Interviewer: The target is a DUF2487 domain-containing protein from Peribacillus, possibly just one domain of it: MKLVPKDMEMFEQAREHIDTIIVPLIGVDFGSDTKSYARMNEFLTILSSEIERQFKGRIILIPPFTYIASSEEEAKKQAALDWKSNFLNEGFKHVFFITCDSNWKAVENDFEQTLIWVPAIPLEGLDDTYKRQMMDEQVRQISTIFSQRWQREK

The starting minibinder is: GEEEREERLEEEFKRYYELTKKAAKKAGNKEILEAVEEYSNYSPEFYEDLISTLKFLFKLLSQ

In silico complex, binder last:
Amino acid sequence: MKLVPKDMEMFEQAREHIDTIIVPLIGVDFGSDTKSYARMNEFLTILSSEIERQFKGRIILIPPFTYIASSEEEAKKQAALDWKSNFLNEGFKHVFFITCDSNWKAVENDFEQTLIWVPAIPLEGLDDTYKRQMMDEQVRQISTIFSQRWQREK
Amino acid sequence: GEEEREERLEEEFKRYYELTKKAAKKAGNKEILEAVEEYSNYSPEFYEDLISTLKFLFKLLSQ
Repeated sequence: MKLVPKDMEMFEQAREHIDTIIVPLIGVDFGSDTKSYARMNEFLTILSSEIERQFKGRIILIPPFTYIASSEEEAKKQAALDWKSNFLNEGFKHVFFITCDSNWKAVENDFEQTLIWVPAIPLEGLDDTYKRQMMDEQVRQISTIFSQRWQREK
Repeated sequence: GEEEREERLEEEFKRYYELTKKAAKKAGNKEILEAVEEYSNYSPEFYEDLISTLKFLFKLLSQ
């Protein structure tokens, strides 16, 4: 499900089945890494949309947690953890963060294995057939991670 | 044990990094070349995932 009125009307009827929030972490940079962050953002936007399509019956894909790449690291980390806490307080059983930015990997322990890092692939360098093959592989790998985490729930 | 595994992983990363970079140059694919060159900035803890991506890109560029 996505955060749009049509899906949220259906969510009210299916709350017990929709137990997982997906938060894309999107960085903005207009300094020395502008194109690198743009590549990460393009790839992650498409990947998260494909993940949502596969798991429509269980997940909500929310709009990205968007941050200034050069801002204070502790502040960014704490803001994302506050989102996690708020969603858990609303009754969601799982909150996953997906990012291409390796700086988030350094704080992975604070997220208690709910943070998933994937390398960004330059989609502009691929034709449509290879884009689909690559996205299918990434979705398959993330699906395995979700299945393992969902199985740990009592 | 783990030091030897890490050395093999670093060697495999370096191998596919150079192969993929050369293939991207030969193909004239500036976008893949730029992305691959940025992979050298990552610490070894990311190498297992990056090796998988590099192998995919190398296979693609070699067709």

Where do they meet?

Designer: Binder helices 2 and 3 cover the target's W117 strand and the loop through P119, I121 and P122. Target K35 and R39 lie on one flank, and the helix bearing Y130 and M134 on the other. All structures and outcomes here come from computation, with no affinity measured. Mutations are in the binder, and each mutant is compared with the baseline, the best design so far.

Interviewer: Binder E38 hydrogen-bonds to target S36 and forms a salt bridge with R39, L50 rests on target W117 and P119, and Q63 grazes target Y130. Tell me if E38N/L50A/Q63A compromises predicted binding.

Designer: Yes, severely, and no reliable pose emerges. Asparagine lacks the charge for a salt bridge and alanine offers less hydrophobic surface than leucine, so either could be responsible.

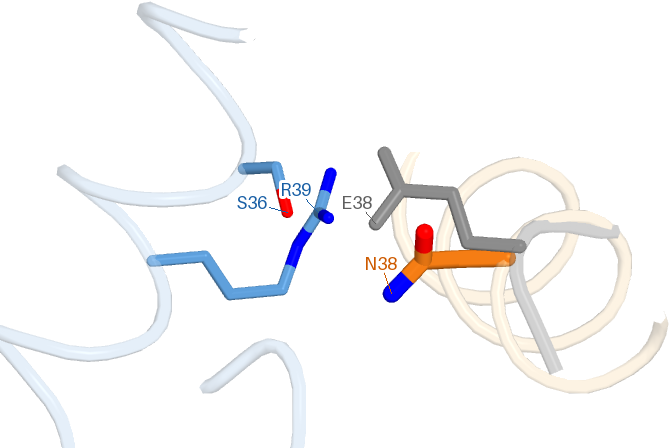
E38N near target S36 and R39, with the mutant laid onto the earlier pose; the old side chain is gray, the new one orange and target residues blue. Here and below, any dashes link polar atoms that lie close in one sampled model; the text goes by what most predictions agree on, which may be fewer bonds.

Interviewer: E34 pairs with target K35 and R39, Y42 lies against target S102 and W117, and E45 brushes target K105. What verdict would you give E34Q/Y42L/E45L?

Designer: Unfavourable; predicted binding goes down, and the binder's placement is uncertain. Removing acids near basic target residues may cost attraction, but I can't separate that from the change at 42.

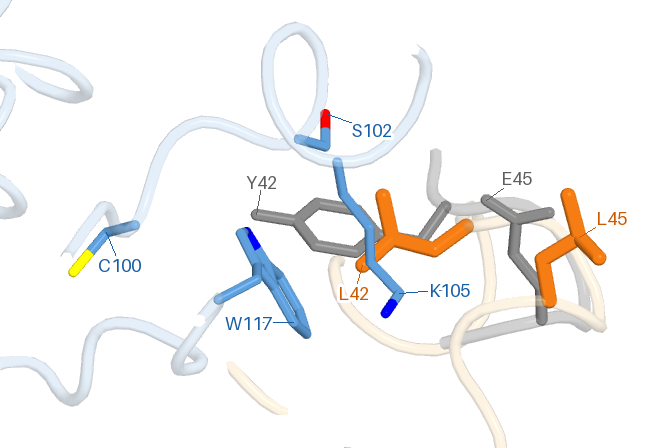
Y42L and E45L with target C100, S102, K105 and W117.

Interviewer: E31 bridges to target K35 and touches G125 and the like-charged E124. Y42 meets target W117, and L57 skims target I121. Is predicted binding diminished in E31D/Y42R/L57I?

Designer: Yes, diminished, with no dependable pose. Aspartate shortens the acid's reach, and arginine brings positive charge near target K105; either might contribute.

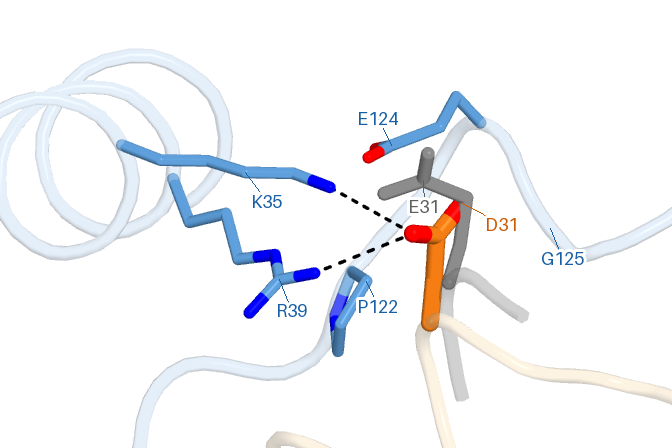
E31D with target K35, R39, P122, E124 and G125.

Interviewer: A35 nestles against target R39 and P122, E38 holds target S36 and R39, and Y42 contacts target S102 and W117. I'm curious whether A35G/E38R/Y42F leaves the target bound more firmly.

Designer: No, far less firmly in the prediction, and the pose is unresolved. Arginine at 38 would repel the former salt-bridge partner, while glycine tends to destabilize a helix.

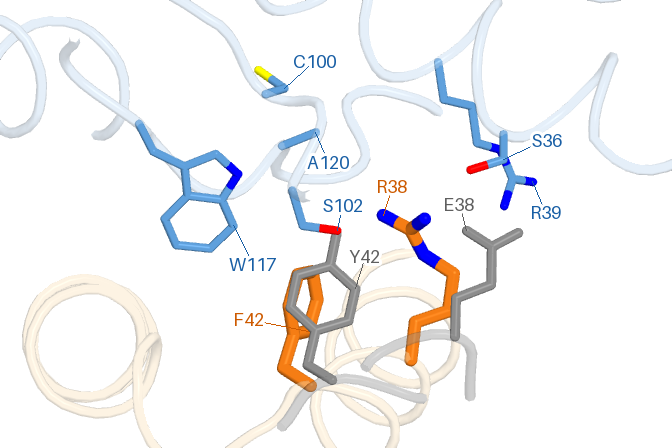
Y42F and E38R with target S36, R39, C100, S102, W117 and A120.

Interviewer: E34 pairs with target K35 and R39, F46 sits against target S102, K105 and W117, and S52 just reaches target Q141. Assess whether E34K/F46Y/S52G damages binding.

Designer: It does; predicted binding suffers, without a trustworthy pose. Lysine facing basic residues is a likely problem, though the added hydroxyl or the helical glycine could also matter.

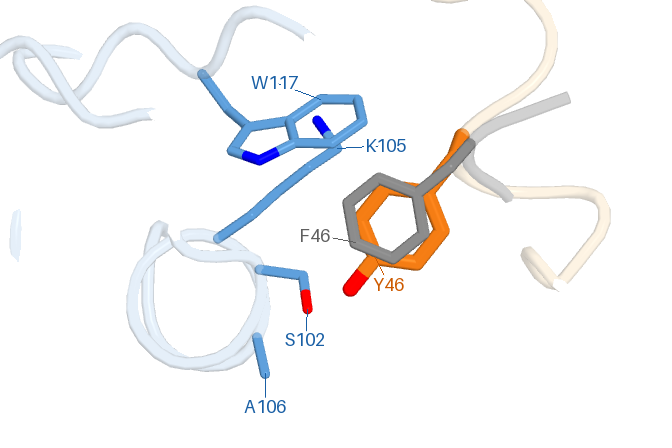
F46Y with target S102, K105, A106 and W117.

Interviewer: K25 has no consistent target contact, and F56 leans on target M134. Will the target be bound less tightly after K25E/F56Q?

Designer: No, more tightly, by prediction, so this becomes the baseline. Q56 touches target M134 and E137, and binder L57 now reaches M134. Glutamine may suit this partly polar edge better than a ring. E25 still has no regular partner, but an indirect effect remains possible.

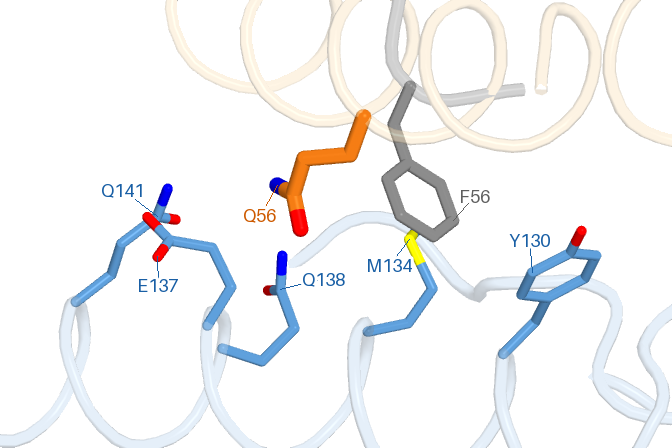
F56Q with target Y130, M134, E137, Q138 and Q141.

Interviewer: E31 bridges to target K35, D49 lies over target W117 and P119, and Q56 meets target M134 and E137. Tell me if E31S/D49L/Q56L compromises binding.

Designer: Yes, predicted binding falls sharply, and no convincing pose forms. Leucine cannot hydrogen-bond through its side chain, so it may suit 49 or 56 poorly. Serine also gives up the charge at 31.

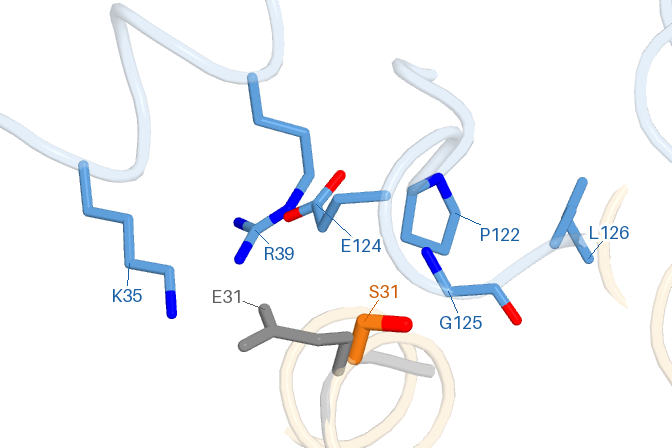
E31S near target K35, R39, P122, E124, G125 and L126, with the mutant laid onto the earlier pose.

Interviewer: E38 engages target S36 and R39, Y39 hydrogen-bonds to the backbone of target A120, and L60 touches target Y130 and M134. What's your verdict on E38I/Y39F/L60V?

Designer: Strongly unfavourable; predicted binding drops and the placement is unreliable. Losing both the carboxylate and the tyrosine hydroxyl probably strips helix 2 of polar anchors, and valine has less reach than leucine.

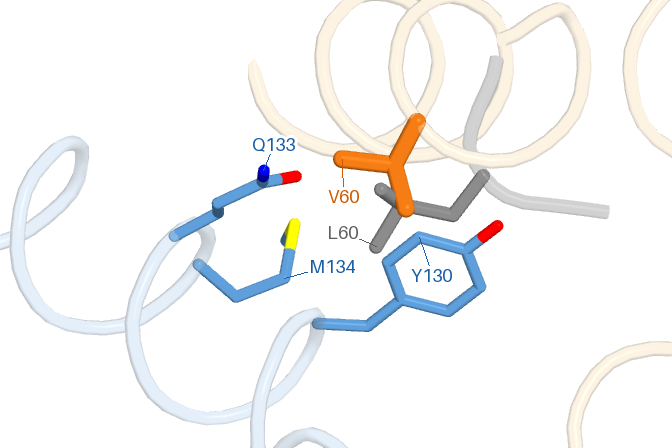
L60V with target Y130, Q133 and M134.

Interviewer: I32 contacts target P122, G125 and L126, A35 contacts target R39 and P122, and D49 contacts target W117 and P119. Is binding diminished in I32F/A35Q/D49Y?

Designer: Yes, it is predicted to be, and the binder shifts. F32 moves to target P119 and I121, Q35 hydrogen-bonds to target A120's backbone, and Y49 bonds to target Q138 while reaching I142 and I145. Binder N29 loses its bond to target G125, and E31 its bridge to target K35. The bulkier side chains seem to force a poorer fit despite the new contacts.

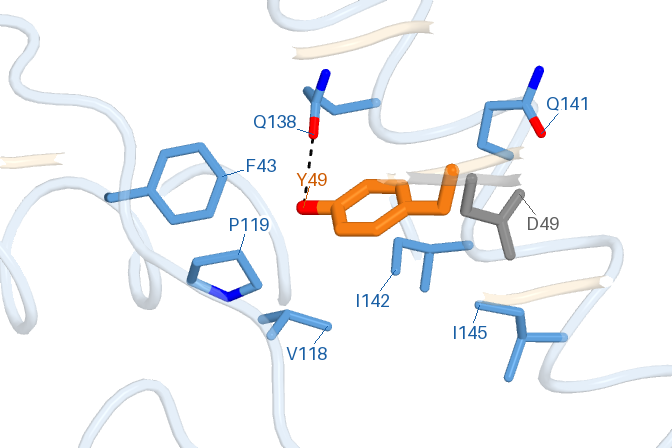
D49Y with target F43, V118, P119, Q138, Q141, I142 and I145, with the old binder laid onto the new pose.

Interviewer: Y39 bonds to target A120, Q56 touches target M134 and E137, and L57 also meets M134. Does Y39I/Q56K/L57Y leave the target bound more firmly?

Designer: No, much less firmly, as modelled, with no credible pose. Isoleucine cannot supply tyrosine's hydrogen bond, and a ring at 57 may crowd the interface. Any attraction between K56 and target E137 apparently fails to compensate.

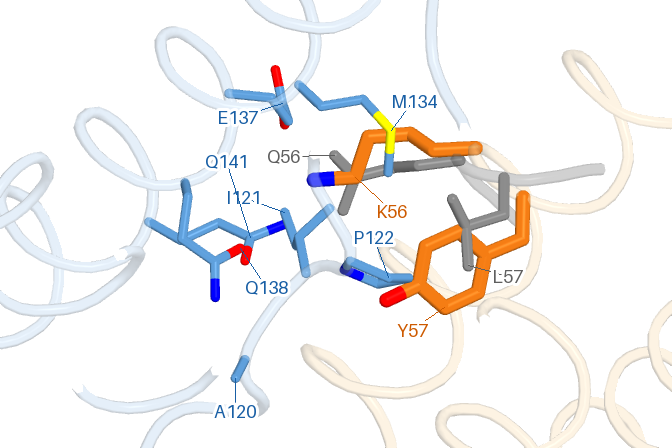
Q56K and L57Y with target A120, I121, P122, M134, E137, Q138 and Q141.

Interviewer: E31 sits by target K35, E124 and G125, E45 grazes target K105, and L57 rests on target M134. Assess whether E31M/E45H/L57F damages binding.

Designer: It does; predicted binding suffers heavily, and the pose is indeterminate. Another ring at 57 suggests crowding, but the lost acids are alternative explanations.

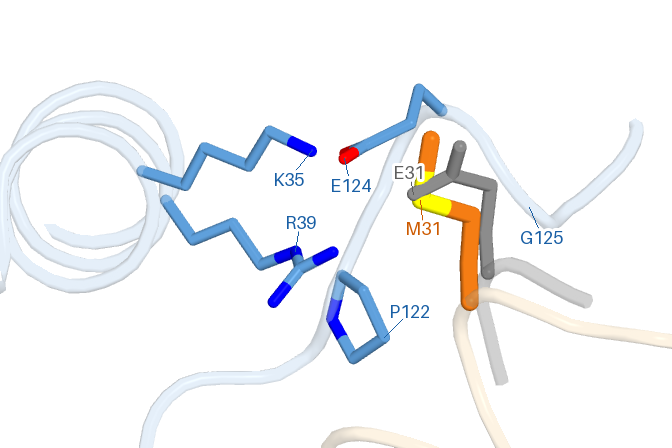
E31M with target K35, R39, P122, E124 and G125.

Interviewer: A35 touches target R39 and P122, T53 touches target P119, and L60 touches target Y130 and M134. Will the target be bound less tightly after A35S/T53V/L60I?

Designer: No, the prediction is tighter binding, and all three carry forward. S35 keeps alanine's contacts, V53 adds target I121, I60 adds target L126, and binder Q63 gains a hydrogen bond to target Y130. Valine swaps threonine's hydroxyl for a methyl, which plausibly suits this nonpolar patch, though the credit can't be divided.

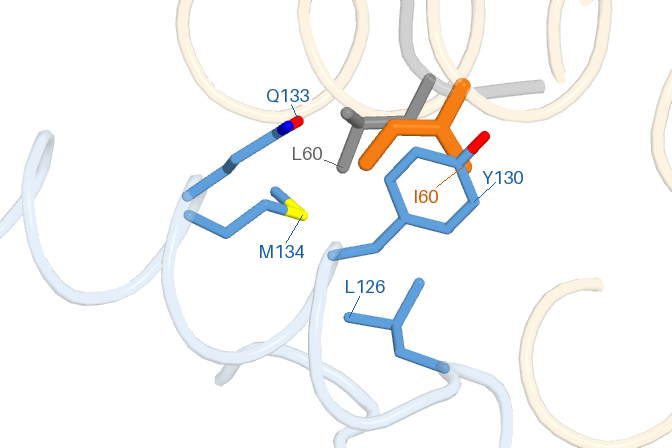
L60I with target L126, Y130, Q133 and M134.

Interviewer: E38 holds target S36 and R39, Y39 bonds to target A120, and I60 spans target L126, Y130 and M134. Tell me if E38A/Y39N/I60V compromises binding.

Designer: Yes, greatly, in the prediction, and no pose is well supported. Alanine removes the salt bridge, asparagine is probably too short to replace tyrosine, and valine trims the hydrophobic contact.

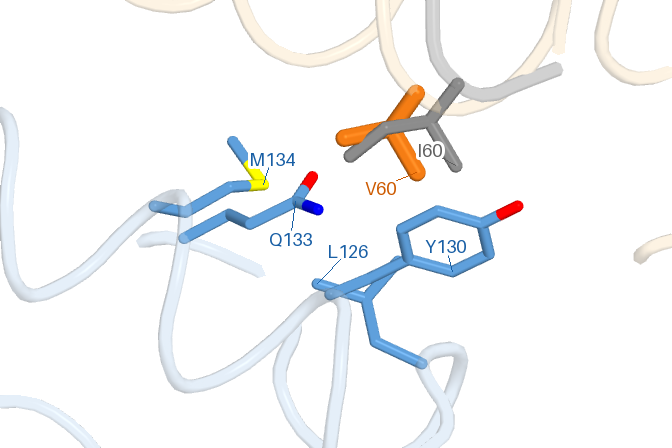
I60V with target L126, Y130, Q133 and M134.

Interviewer: E31 bridges to target K35 but lies near target E124, Y42 touches target S102 and W117, and D49 covers target W117 and P119. What verdict would you give E31P/Y42L/D49Q?

Designer: Favourable; predicted binding goes up, making this the baseline. Q49 adds a hydrogen bond to target W117's backbone, and L42 stays against W117. P31 retains contact with target E124 and G125, shedding both salt bridge and repulsion. Binder I32 and S35 lose touch with target G125 and R39, respectively, and E45 nears the like-charged target E108.

The new bond may help, as may proline's rigidity near a helix start. Charge relief alone is unconvincing, since serine and methionine at 31 appeared in weaker mutants. So did Y42L, which shows how much accompanying mutations matter.

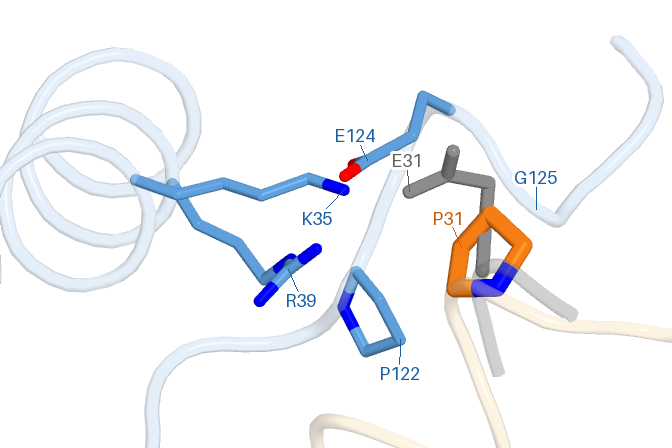
E31P with target K35, R39, P122, E124 and G125.

Interviewer: I32 rests on target P122, E38 engages target S36 and R39, and L50 covers target W117 and P119. Is binding diminished in I32V/E38D/L50V?

Designer: Yes, predicted binding is greatly diminished. V32 and V50 only graze the target, and D38 has no lasting contact. Binder Q49 loses its backbone bond, and I60 leaves target L126. Each mutation keeps the chemistry but removes a carbon, suggesting that reach matters.

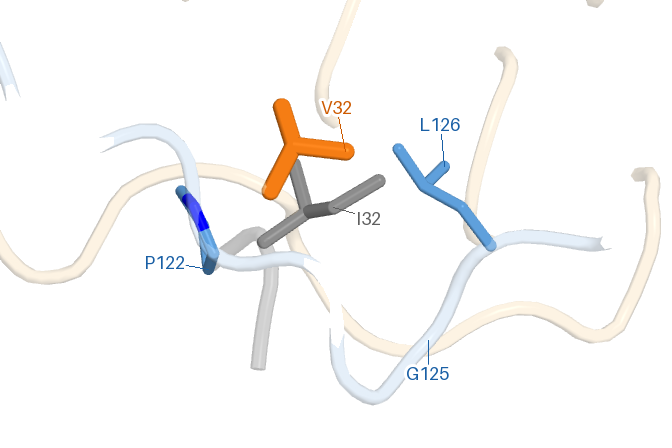
I32V with target P122, G125 and L126.

Interviewer: E38 pairs with target S36 and R39, while S52 now hydrogen-bonds to target Q141. I'm curious whether E38D/S52K leaves the target bound more firmly.

Designer: No, far less firmly by prediction, with no secure pose. Aspartate may again fall short of its partners, although lysine could also disrupt the bond at 52.

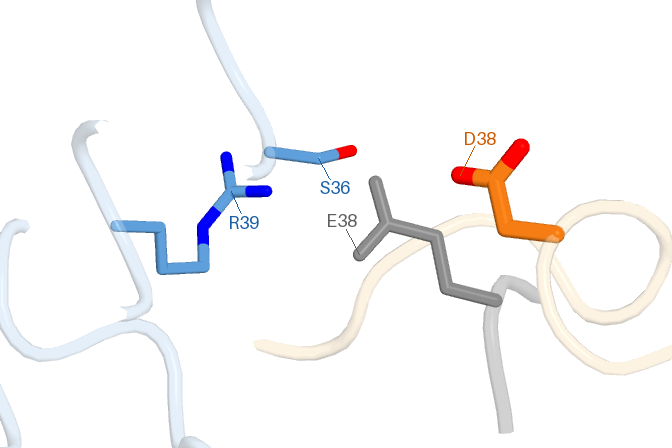
E38D with target S36 and R39.

Interviewer: Which design comes out best overall?

Designer: The one carrying K25E/E31P/A35S/Y42L/D49Q/T53V/F56Q/L60I. Its predicted binding is far better than the start's, and its interface is confidently modelled. The sequence is: GEEEREERLEEEFKRYYELTKKAAEKAGNKPILESVEEYSNLSPEFYEQLISVLKQLFKILSQ

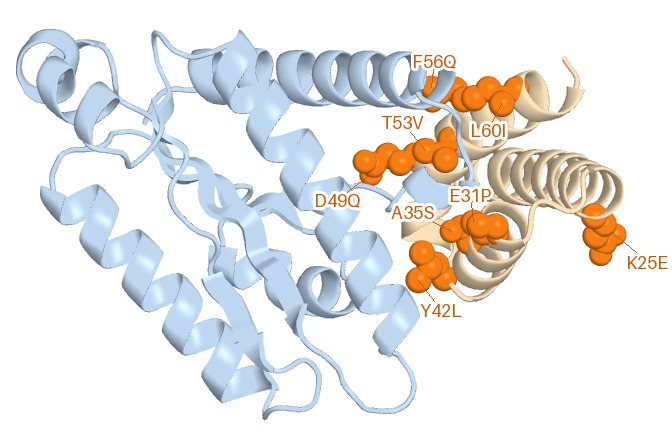
The final complex, with the target pale blue, the binder pale orange and side chains that differ from the start as orange spheres.

Interviewer: What does this target want from a binder?

Designer: The predictions favor hydrophobic side chains of well-matched size: binder L42, F46 and L50 around target W117, V53 over target P119 and I121, I32 on target P122, and L57 and I60 at target M134. They also favor a small residue at 35 and proline at 31.

Around these, they favor polar partners: binder E34 and E38 facing the target's basic K35/R39 patch, N29, Y39 and Q49 bonding to exposed target backbone, and Q56 beside target E137. Every mutant replacing E38 or Y39 is predicted to bind far worse, although no mutation is tested alone. With that caveat, they argue against positive charge at 34 or 38, shorter side chains at 32, 38, 50 or 60, rings at 57, and added bulk across 32, 35 and 49.